# Side-chain swaps in a minibinder for an IS200-like transposase domain

The target was a transposase IS200-like domain-containing protein from Cyanophyceae: MTIVETRHGTSLHHDRGKPITLYKPMTLYKGKYRVESTRLPHRDYSANGWYFVTICTRDRTFFFGDVISGEIHLSKIGQIAQQFWAEIPTHFKYVCIDAYVIMPNHIHGIIVIDRPHNTETRHGTSLHQSPSQSKDSANKFGPLKPNSLQSIVNGYKSSVTRWCRQNGHESFAWQPRFYDHIIRADESLDRIRDYIINNPAKWEDDKDNPANLWM

The starting design was a 90-residue minibinder: MSERERMRREVDRVLASLDISDETRATLRARFRERISRFPEVRQLPIPLPGIPEADIEAIRRAAAGSATLVLLESLWSGGLQLFFIRPRR

A model of the two together, with the target as the first chain:
Amino acid sequence: MTIVETRHGTSLHHDRGKPITLYKPMTLYKGKYRVESTRLPHRDYSANGWYFVTICTRDRTFFFGDVISGEIHLSKIGQIAQQFWAEIPTHFKYVCIDAYVIMPNHIHGIIVIDRPHNTETRHGTSLHQSPSQSKDSANKFGPLKPNSLQSIVNGYKSSVTRWCRQNGHESFAWQPRFYDHIIRADESLDRIRDYIINNPAKWEDDKDNPANLWM
Amino acid sequence: MSERERMRREVDRVLASLDISDETRATLRARFRERISRFPEVRQLPIPLPGIPEADIEAIRRAAAGSATLVLLESLWSGGLQLFFIRPRR
Repeated sequence: MTIVETRHGTSLHHDRGKPITLYKPMTLYKGKYRVESTRLPHRDYSANGWYFVTICTRDRTFFFGDVISGEIHLSKIGQIAQQFWAEIPTHFKYVCIDAYVIMPNHIHGIIVIDRPHNTETRHGTSLHQSPSQSKDSANKFGPLKPNSLQSIVNGYKSSVTRWCRQNGHESFAWQPRFYDHIIRADESLDRIRDYIINNPAKWEDDKDNPANLWM
Repeated sequence: MSERERMRREVDRVLASLDISDETRATLRARFRERISRFPEVRQLPIPLPGIPEADIEAIRRAAAGSATLVLLESLWSGGLQLFFIRPRR
């Protein structure tokens, strides 16, 4: 693979909004070539930021539906996965979602964490740390961990699993853990959004499609 | 006009059409505006309902039943009601 050529047609002329750099470098076949640094050792997963996540079903089983002619057709479990994804912001303070897609055997999405421990979120941040911690929380319910990305994703996964068990879908299971990537300021958010939105149209070539797993 | 201003105007129009108390209308407007300010480009704005009187919740439920922009959803995740404002399409 040369620098300008790509197996999937990636090129410098095709880099406007296309997910050339984000999907391919970050989506290795089942982590075969991944260093387990998906969660950077010094990364505070409760820090403010935009997080690209991928969450897979166990054994890549098509629990969520299928793609027909480039369009996703959700199963009942897929509809629940979609509904619960949309509900994430109502269960975690200072969290919102951006683009997302429910694929037959995985989910891609952007989770946004934006806590106000900097009082000037729009105008940049300049204040000292958020020491407001401690005022009245010291003995309250024990030490509360901030909503980390891990707790958000695990809460979501657990909720879908619980629904499945209560509704006759007891074979449903997730792959353990998940992939995450904090979106840096030098990355194109629009390219990541486009990658997510166009996922059903590119299902035939998707690395997470079992028909394409031959690496 | 900025996308934030467009969203604010649409929210104000929808809230004005609801058969709810003026206090509830002001509360929801403030909650919507806070979410829009933080997340100006999201498609679905989840709006907290705690503190809204039951009669006004029922008025919102009636309006949402025929609405493309308001969704009341029974949360299967944790129970309770969730209100969403859906960004209108162009």

The site spanned the target's helical stretch from Gln83 to His91, a neighboring helix bearing Tyr156 and Ser159, and strands bearing Trp50, Val95 to Tyr100, and Val112. Charged residues nearby included Asp114, Asp190 and Arg193.

All structures and binding effects were computed, not measured. Each step swapped binder residues in the baseline, the best design up to that point.

## Step 1: F39W and R43Y

Swapping F39W and R43Y together left predicted binding essentially unchanged, and neither was kept. Loop residue Trp39 retained phenylalanine's contacts with target Val95, Cys96, Val112 and Asp114 and added Tyr94. Tyr43, replacing an unengaged arginine, reached target Asp98 and Arg193. The binder settled differently, but the extra contacts brought no net benefit.

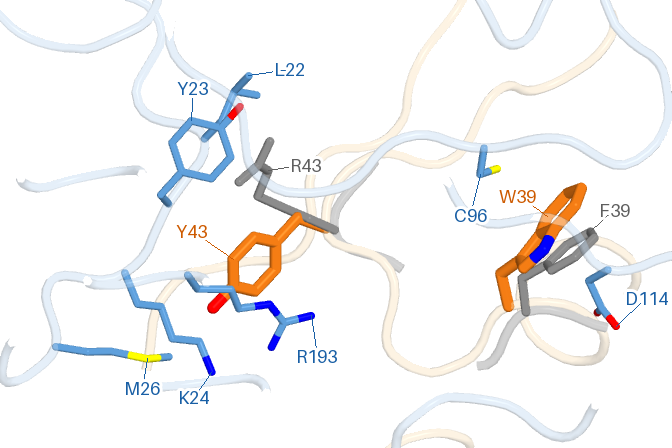
F39W and R43Y near target Cys96, Asp114 and Arg193, with the old binder overlaid on the new pose, old side chains gray, new ones orange and target residues blue. These views use one predicted model apiece and draw its polar contacts as dashes; the text goes by what most predictions agree on, which may be fewer bonds.

## Step 2: R8E and Q44I

R8E with Q44I gave a predicted gain and became the baseline. Position 8, in the first helix, made no lasting target contact either way. In the first strand, Gln44 had only grazed target Tyr100, whereas Ile44 lay against Ile3, Val4 and Tyr100. Better nonpolar burial was a plausible cause, though the swaps were not separated.

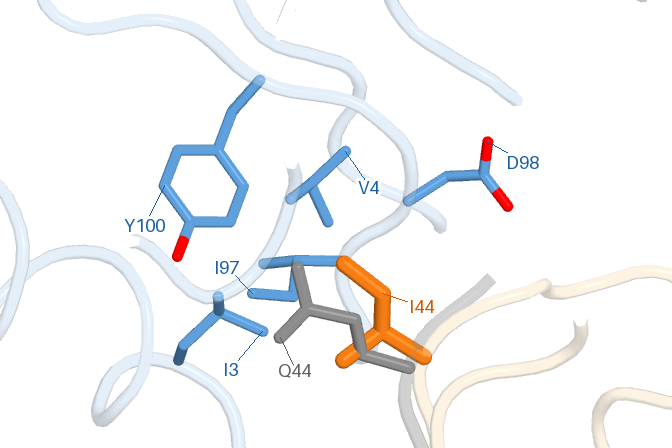
Q44I near target Ile3, Val4 and Tyr100, with the old binder overlaid on the new pose.

## Step 3: E74A

E74A produced a large predicted loss and was discarded. Glu74, in the second strand, had hydrogen-bonded through its backbone to target Gln83. With alanine, the complex could not be modelled reliably. Since alanine has the same backbone atoms, that contact did not explain the result.

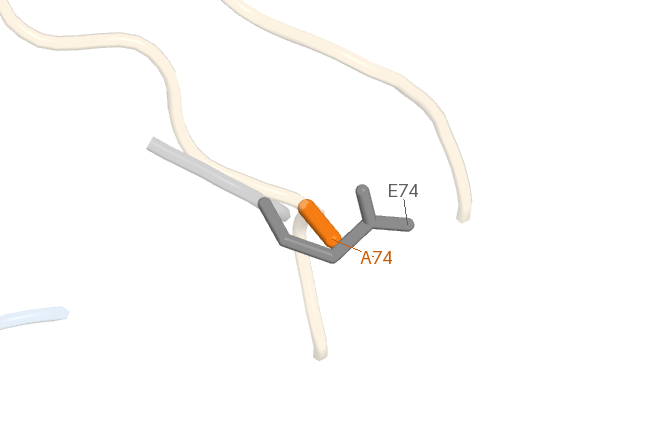
E74A, with no target residue close enough to be drawn.

## Step 4: V71E and W77M

Together, V71E and W77M were predicted to destabilize the complex severely, so the baseline stood. Glu71 lost the valine's contact with target Met1. Loop residue Met77 still met target Phe84, Glu87 and His91, but gave up tryptophan's reach to Ile88, Gly155, Tyr156 and Ser159, along with its hydrogen bonds. Either swap could have contributed.

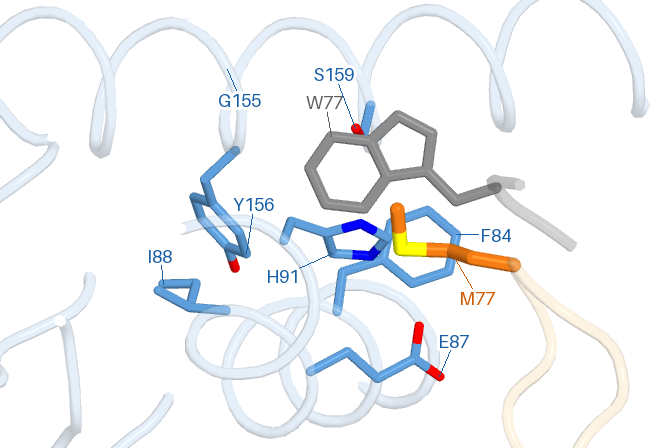
W77M among target Phe84, Glu87, His91, Tyr156 and Ser159.

## Step 5: P46T and L76P

The P46T and L76P design was predicted to bind worse and was dropped. Thr46, in the first strand, added target Thr90 to the existing Pro89 contact. Loop residue Pro76 lost leucine's contacts with target Gln83 and Phe84 and its backbone hydrogen bond to Glu87. Proline's rigid ring may have distorted the loop, since binder Trp77 also lost contacts.

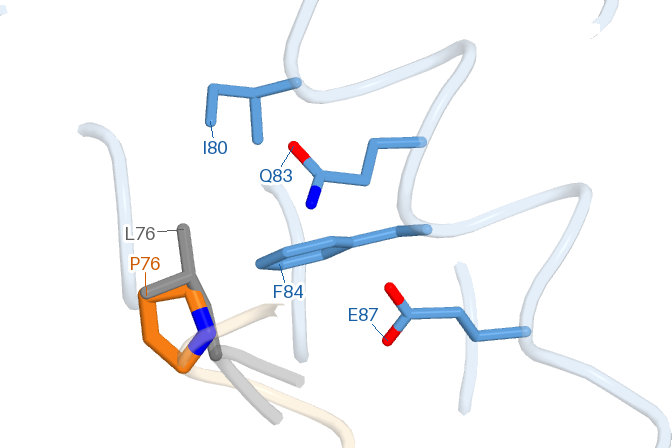
L76P beside target Gln83, Phe84 and Glu87.

## Step 6: P46T and L73F

Pairing P46T with L73F was predicted to be advantageous, and both were carried forward. Thr46 touched the target only lightly. In the second strand, Phe73 extended leucine's contact with target Gln83 to Glu87, while binder Trp77 and Ser78 gained hydrogen bonds to target His91 and Thr90, respectively. The broader ring may have seated this region better, although its contribution was not isolated.

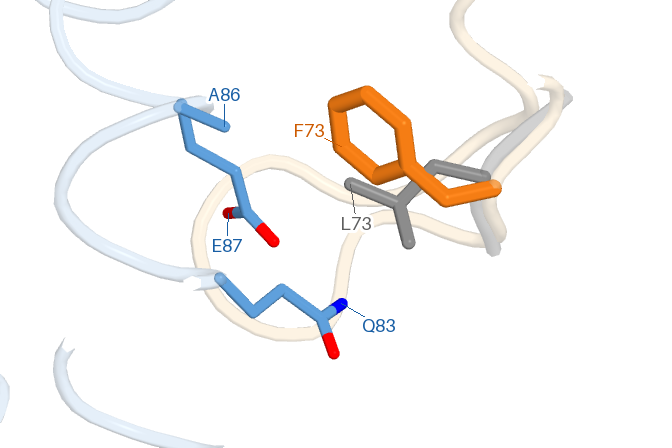
L73F beside target Gln83, Ala86 and Glu87.

## Step 7: V42L

V42L was predicted to be highly damaging and was rejected. Loop residue Val42 had rested against target Trp50 and Cys96, but leucine yielded no trustworthy model of the complex. The space may have been too tight for a larger side chain.

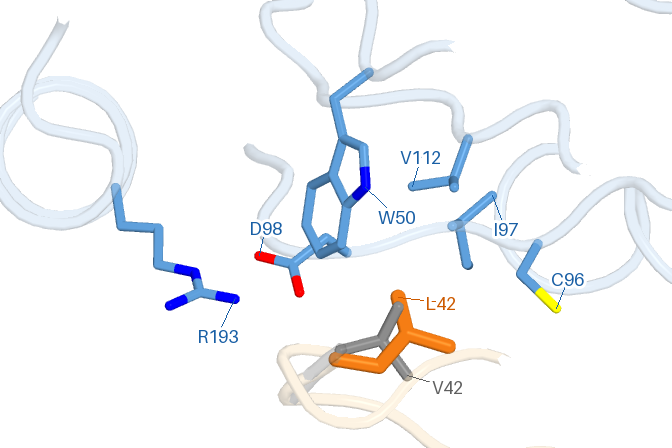
V42L near target Trp50, Cys96 and Val112.

## Step 8: F39W

On its own, F39W brought a predicted loss, so Phe39 stayed. Both rings touched the same target residues, leaving the cause unclear. Elsewhere, binder Arg38 no longer lay against target Asp114, and binder Arg43 approached the like-charged Arg193. As in step 1, the larger ring offered no evident advantage.

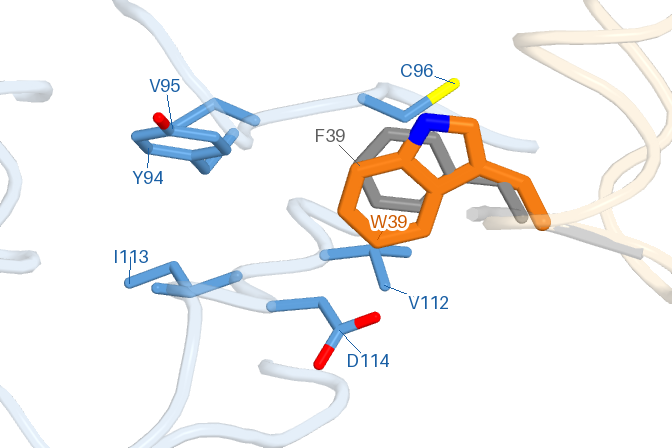
F39W against target Tyr94, Val95, Cys96, Val112 and Asp114.

## Step 9: S75N

S75N was predicted to be tolerated, but without a gain it was not adopted. In the second strand, Asn75 still touched target Glu87 but lacked serine's hydrogen bond. The binder repositioned, and its Ser78 formed a hydrogen bond to Glu87, perhaps compensating.

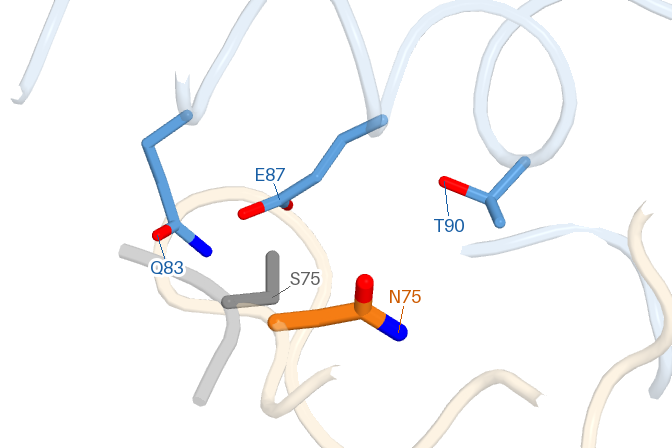
S75N near target Gln83, Glu87 and Thr90.

## Step 10: T46F and S75Q

A large predicted loss followed T46F with S75Q, and neither was retained. Phe46 replaced threonine's light touch with contacts to target Pro89 and Cys96, and Gln75 hydrogen-bonded to Thr90 instead of Glu87. Binder Leu76 lost target Phe84, and binder Gln82 stopped resting against Thr90. The added bulk may have displaced these neighbors.

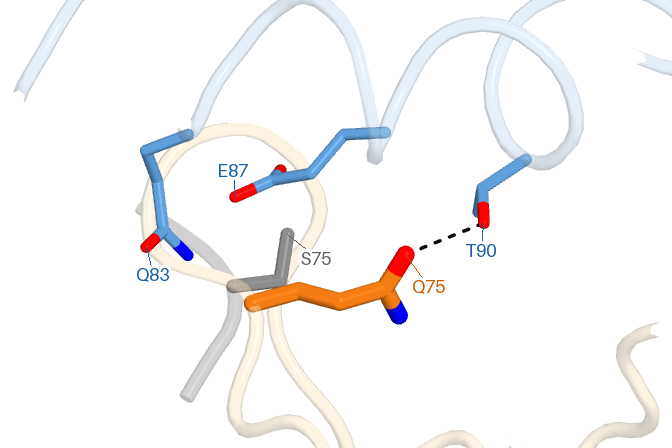
S75Q near target Gln83, Glu87 and Thr90.

## Step 11: I44M

I44M was predicted to stabilize the complex and entered the baseline. Isoleucine had been touching target Tyr100, whereas methionine lay along Asp98, Ala99 and Tyr100. Its flexible, unbranched chain probably followed this surface better. Binder Arg43 also gained a salt bridge to target Asp190, although binder Ser78 lost hydrogen bonds.

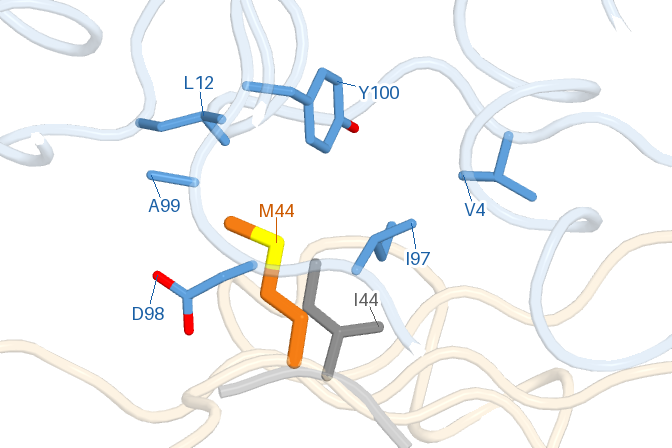
I44M along target Asp98, Ala99 and Tyr100.

## Step 12: W77M

With W77M alone, the design was predicted to bind worse, and Trp77 remained. Methionine kept only target His91 and Ser159, losing Phe84, Glu87, Ile88, Phe92, Tyr156 and the hydrogen bonds. A slender thioether apparently could not replace a broad indole that bridged two helices and could donate a hydrogen bond.

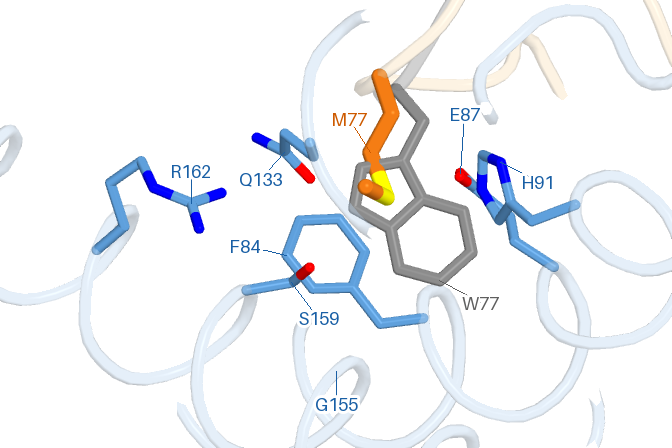
W77M near target Phe84, Glu87, His91 and Ser159.

## Step 13: M44E and E74F

M44E with E74F was predicted to be very damaging, leaving the baseline unchanged. Glu44 lost target Ala99 and placed a negative charge beside Asp98, a likely source of repulsion. Phe74 preserved the backbone hydrogen bond to target Gln83. However, step 3 had also removed Glu74 with a large predicted loss, so neither swap could be blamed alone.

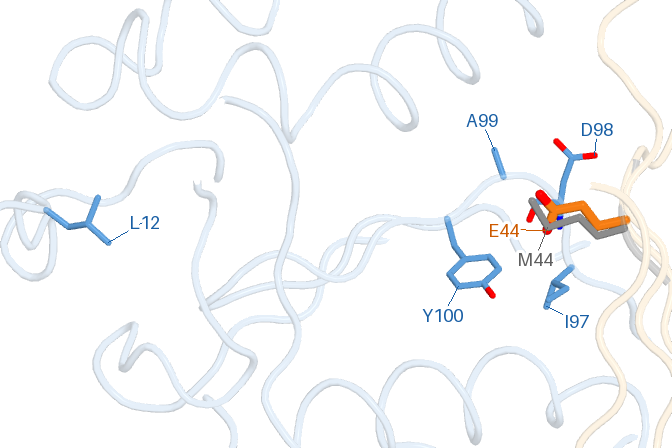
M44E beside target Asp98, Ala99 and Tyr100.

## Step 14: R35L and S78L

R35L and S78L made no appreciable predicted difference and were not kept. In the second helix, Leu35 lost arginine's hydrogen bond to the backbone of target Val95. Loop residue Leu78 leaned on target Thr90 and His91, where serine had only brushed His91. The effects may have cancelled, or both may have been small.

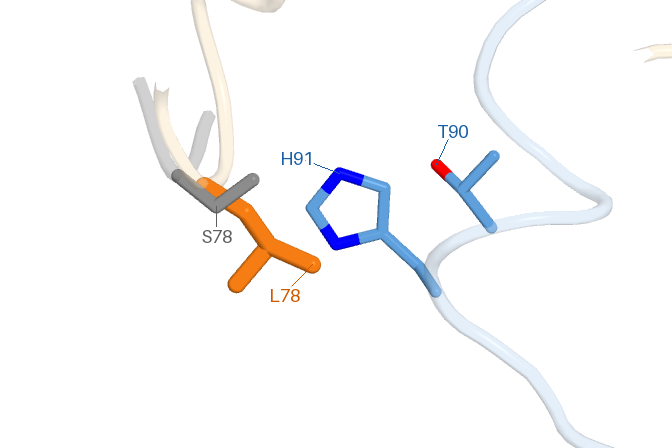
S78L beside target Thr90 and His91.

## Step 15: F73W

F73W was predicted to destabilize the complex and was set aside. Trp73 retained target Gln83 and Ala86 but lost Glu87. Farther away, the salt bridge from binder Arg43 to target Asp190 disappeared, as did contacts of binder Met44. The larger ring may have nudged the binder out of alignment.

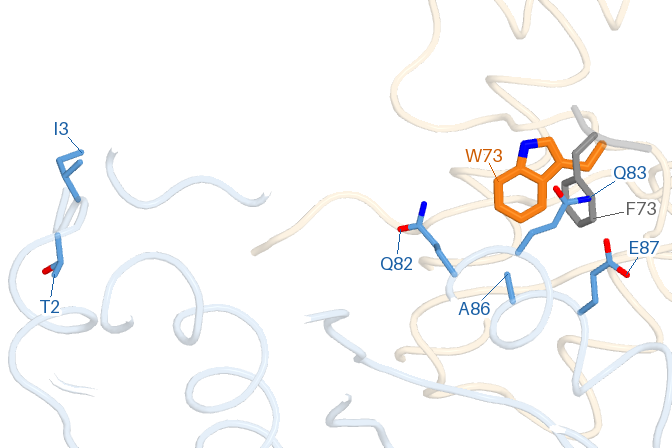
F73W near target Gln83, Ala86 and Glu87.

## Step 16: E41G and P48K

Combining E41G with P48K yielded a predicted gain, and the pair joined the baseline. Loop residue Gly41 gave up glutamate's contact with target Trp50 but kept the backbone hydrogen bond to Arg193. In the first strand, Lys48 reached target Thr90, where proline had been unengaged. Added flexibility or the new contact might have helped, but neither swap was tested alone.

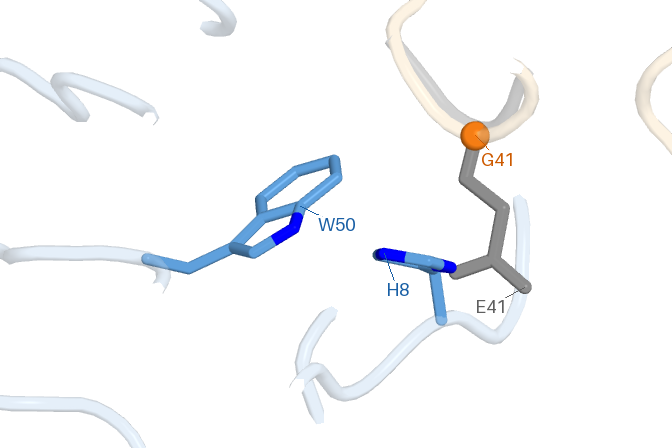
E41G near target His8 and Trp50.

## Step 17: V42I and F73N

The design carrying V42I and F73N was predicted to bind much worse and was discarded. Ile42 added target Ile97, Asp98 and Val112 to valine's contacts, while Asn73 only skimmed Gln83 and Glu87, which phenylalanine had covered. Crowding at position 42, consistent with step 7, and loss of the ring were both plausible causes.

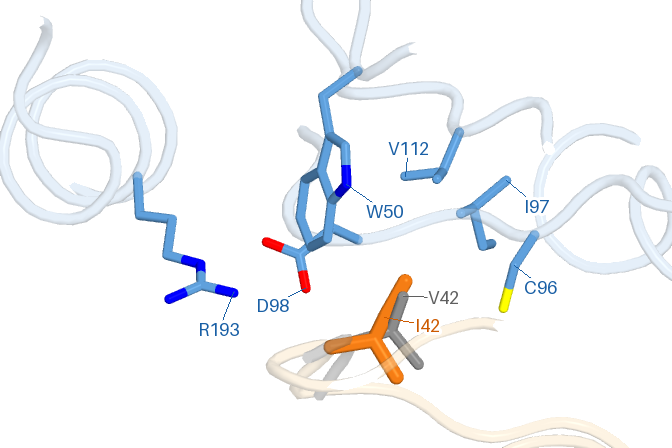
V42I among target Trp50, Cys96, Ile97, Asp98 and Val112.

## The final design

The best design came from step 16 and carried R8E, E41G, Q44M, P46T, P48K and L73F. It was predicted to bind far better than the start, with a confidently modelled interface.

Its sequence was: MSERERMEREVDRVLASLDISDETRATLRARFRERISRFPGVRMLTIKLPGIPEADIEAIRRAAAGSATLVLFESLWSGGLQLFFIRPRR

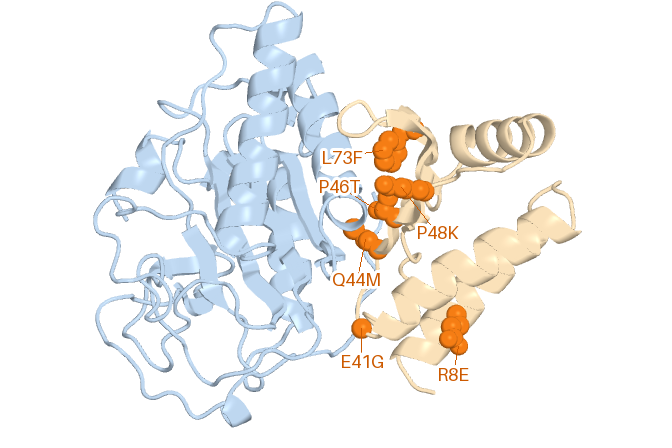
The final complex, with the target pale blue, the binder pale orange and side chains that differ from the start as orange spheres.

## What the target wants

Along the target's helices, the predictions favored tryptophan at binder position 77, spanning Phe84, His91, Tyr156 and Ser159. They also favored phenylalanine at 73 over Gln83 and Glu87, leucine at 76 against Phe84, and glutamate at 74, for unexplained reasons. Along its strands, they favored phenylalanine at 39 near Val95 and Val112, compact valine at 42 against Trp50 and Cys96, and flexible, nonpolar methionine at 44 beside Tyr100. Binder Arg38 and Arg43 supplied modelled salt bridges to target Asp114 and Asp190.

The predictions argued against enlarging binder positions 39, 42 or 73, or replacing Trp77 with methionine. Less certainly, because the swaps were paired, they disfavored an acid at 44, an aromatic ring at 46, asparagine at 73 and proline at 76. Throughout, they favored side chains that fitted the available surface over those that merely touched more of it.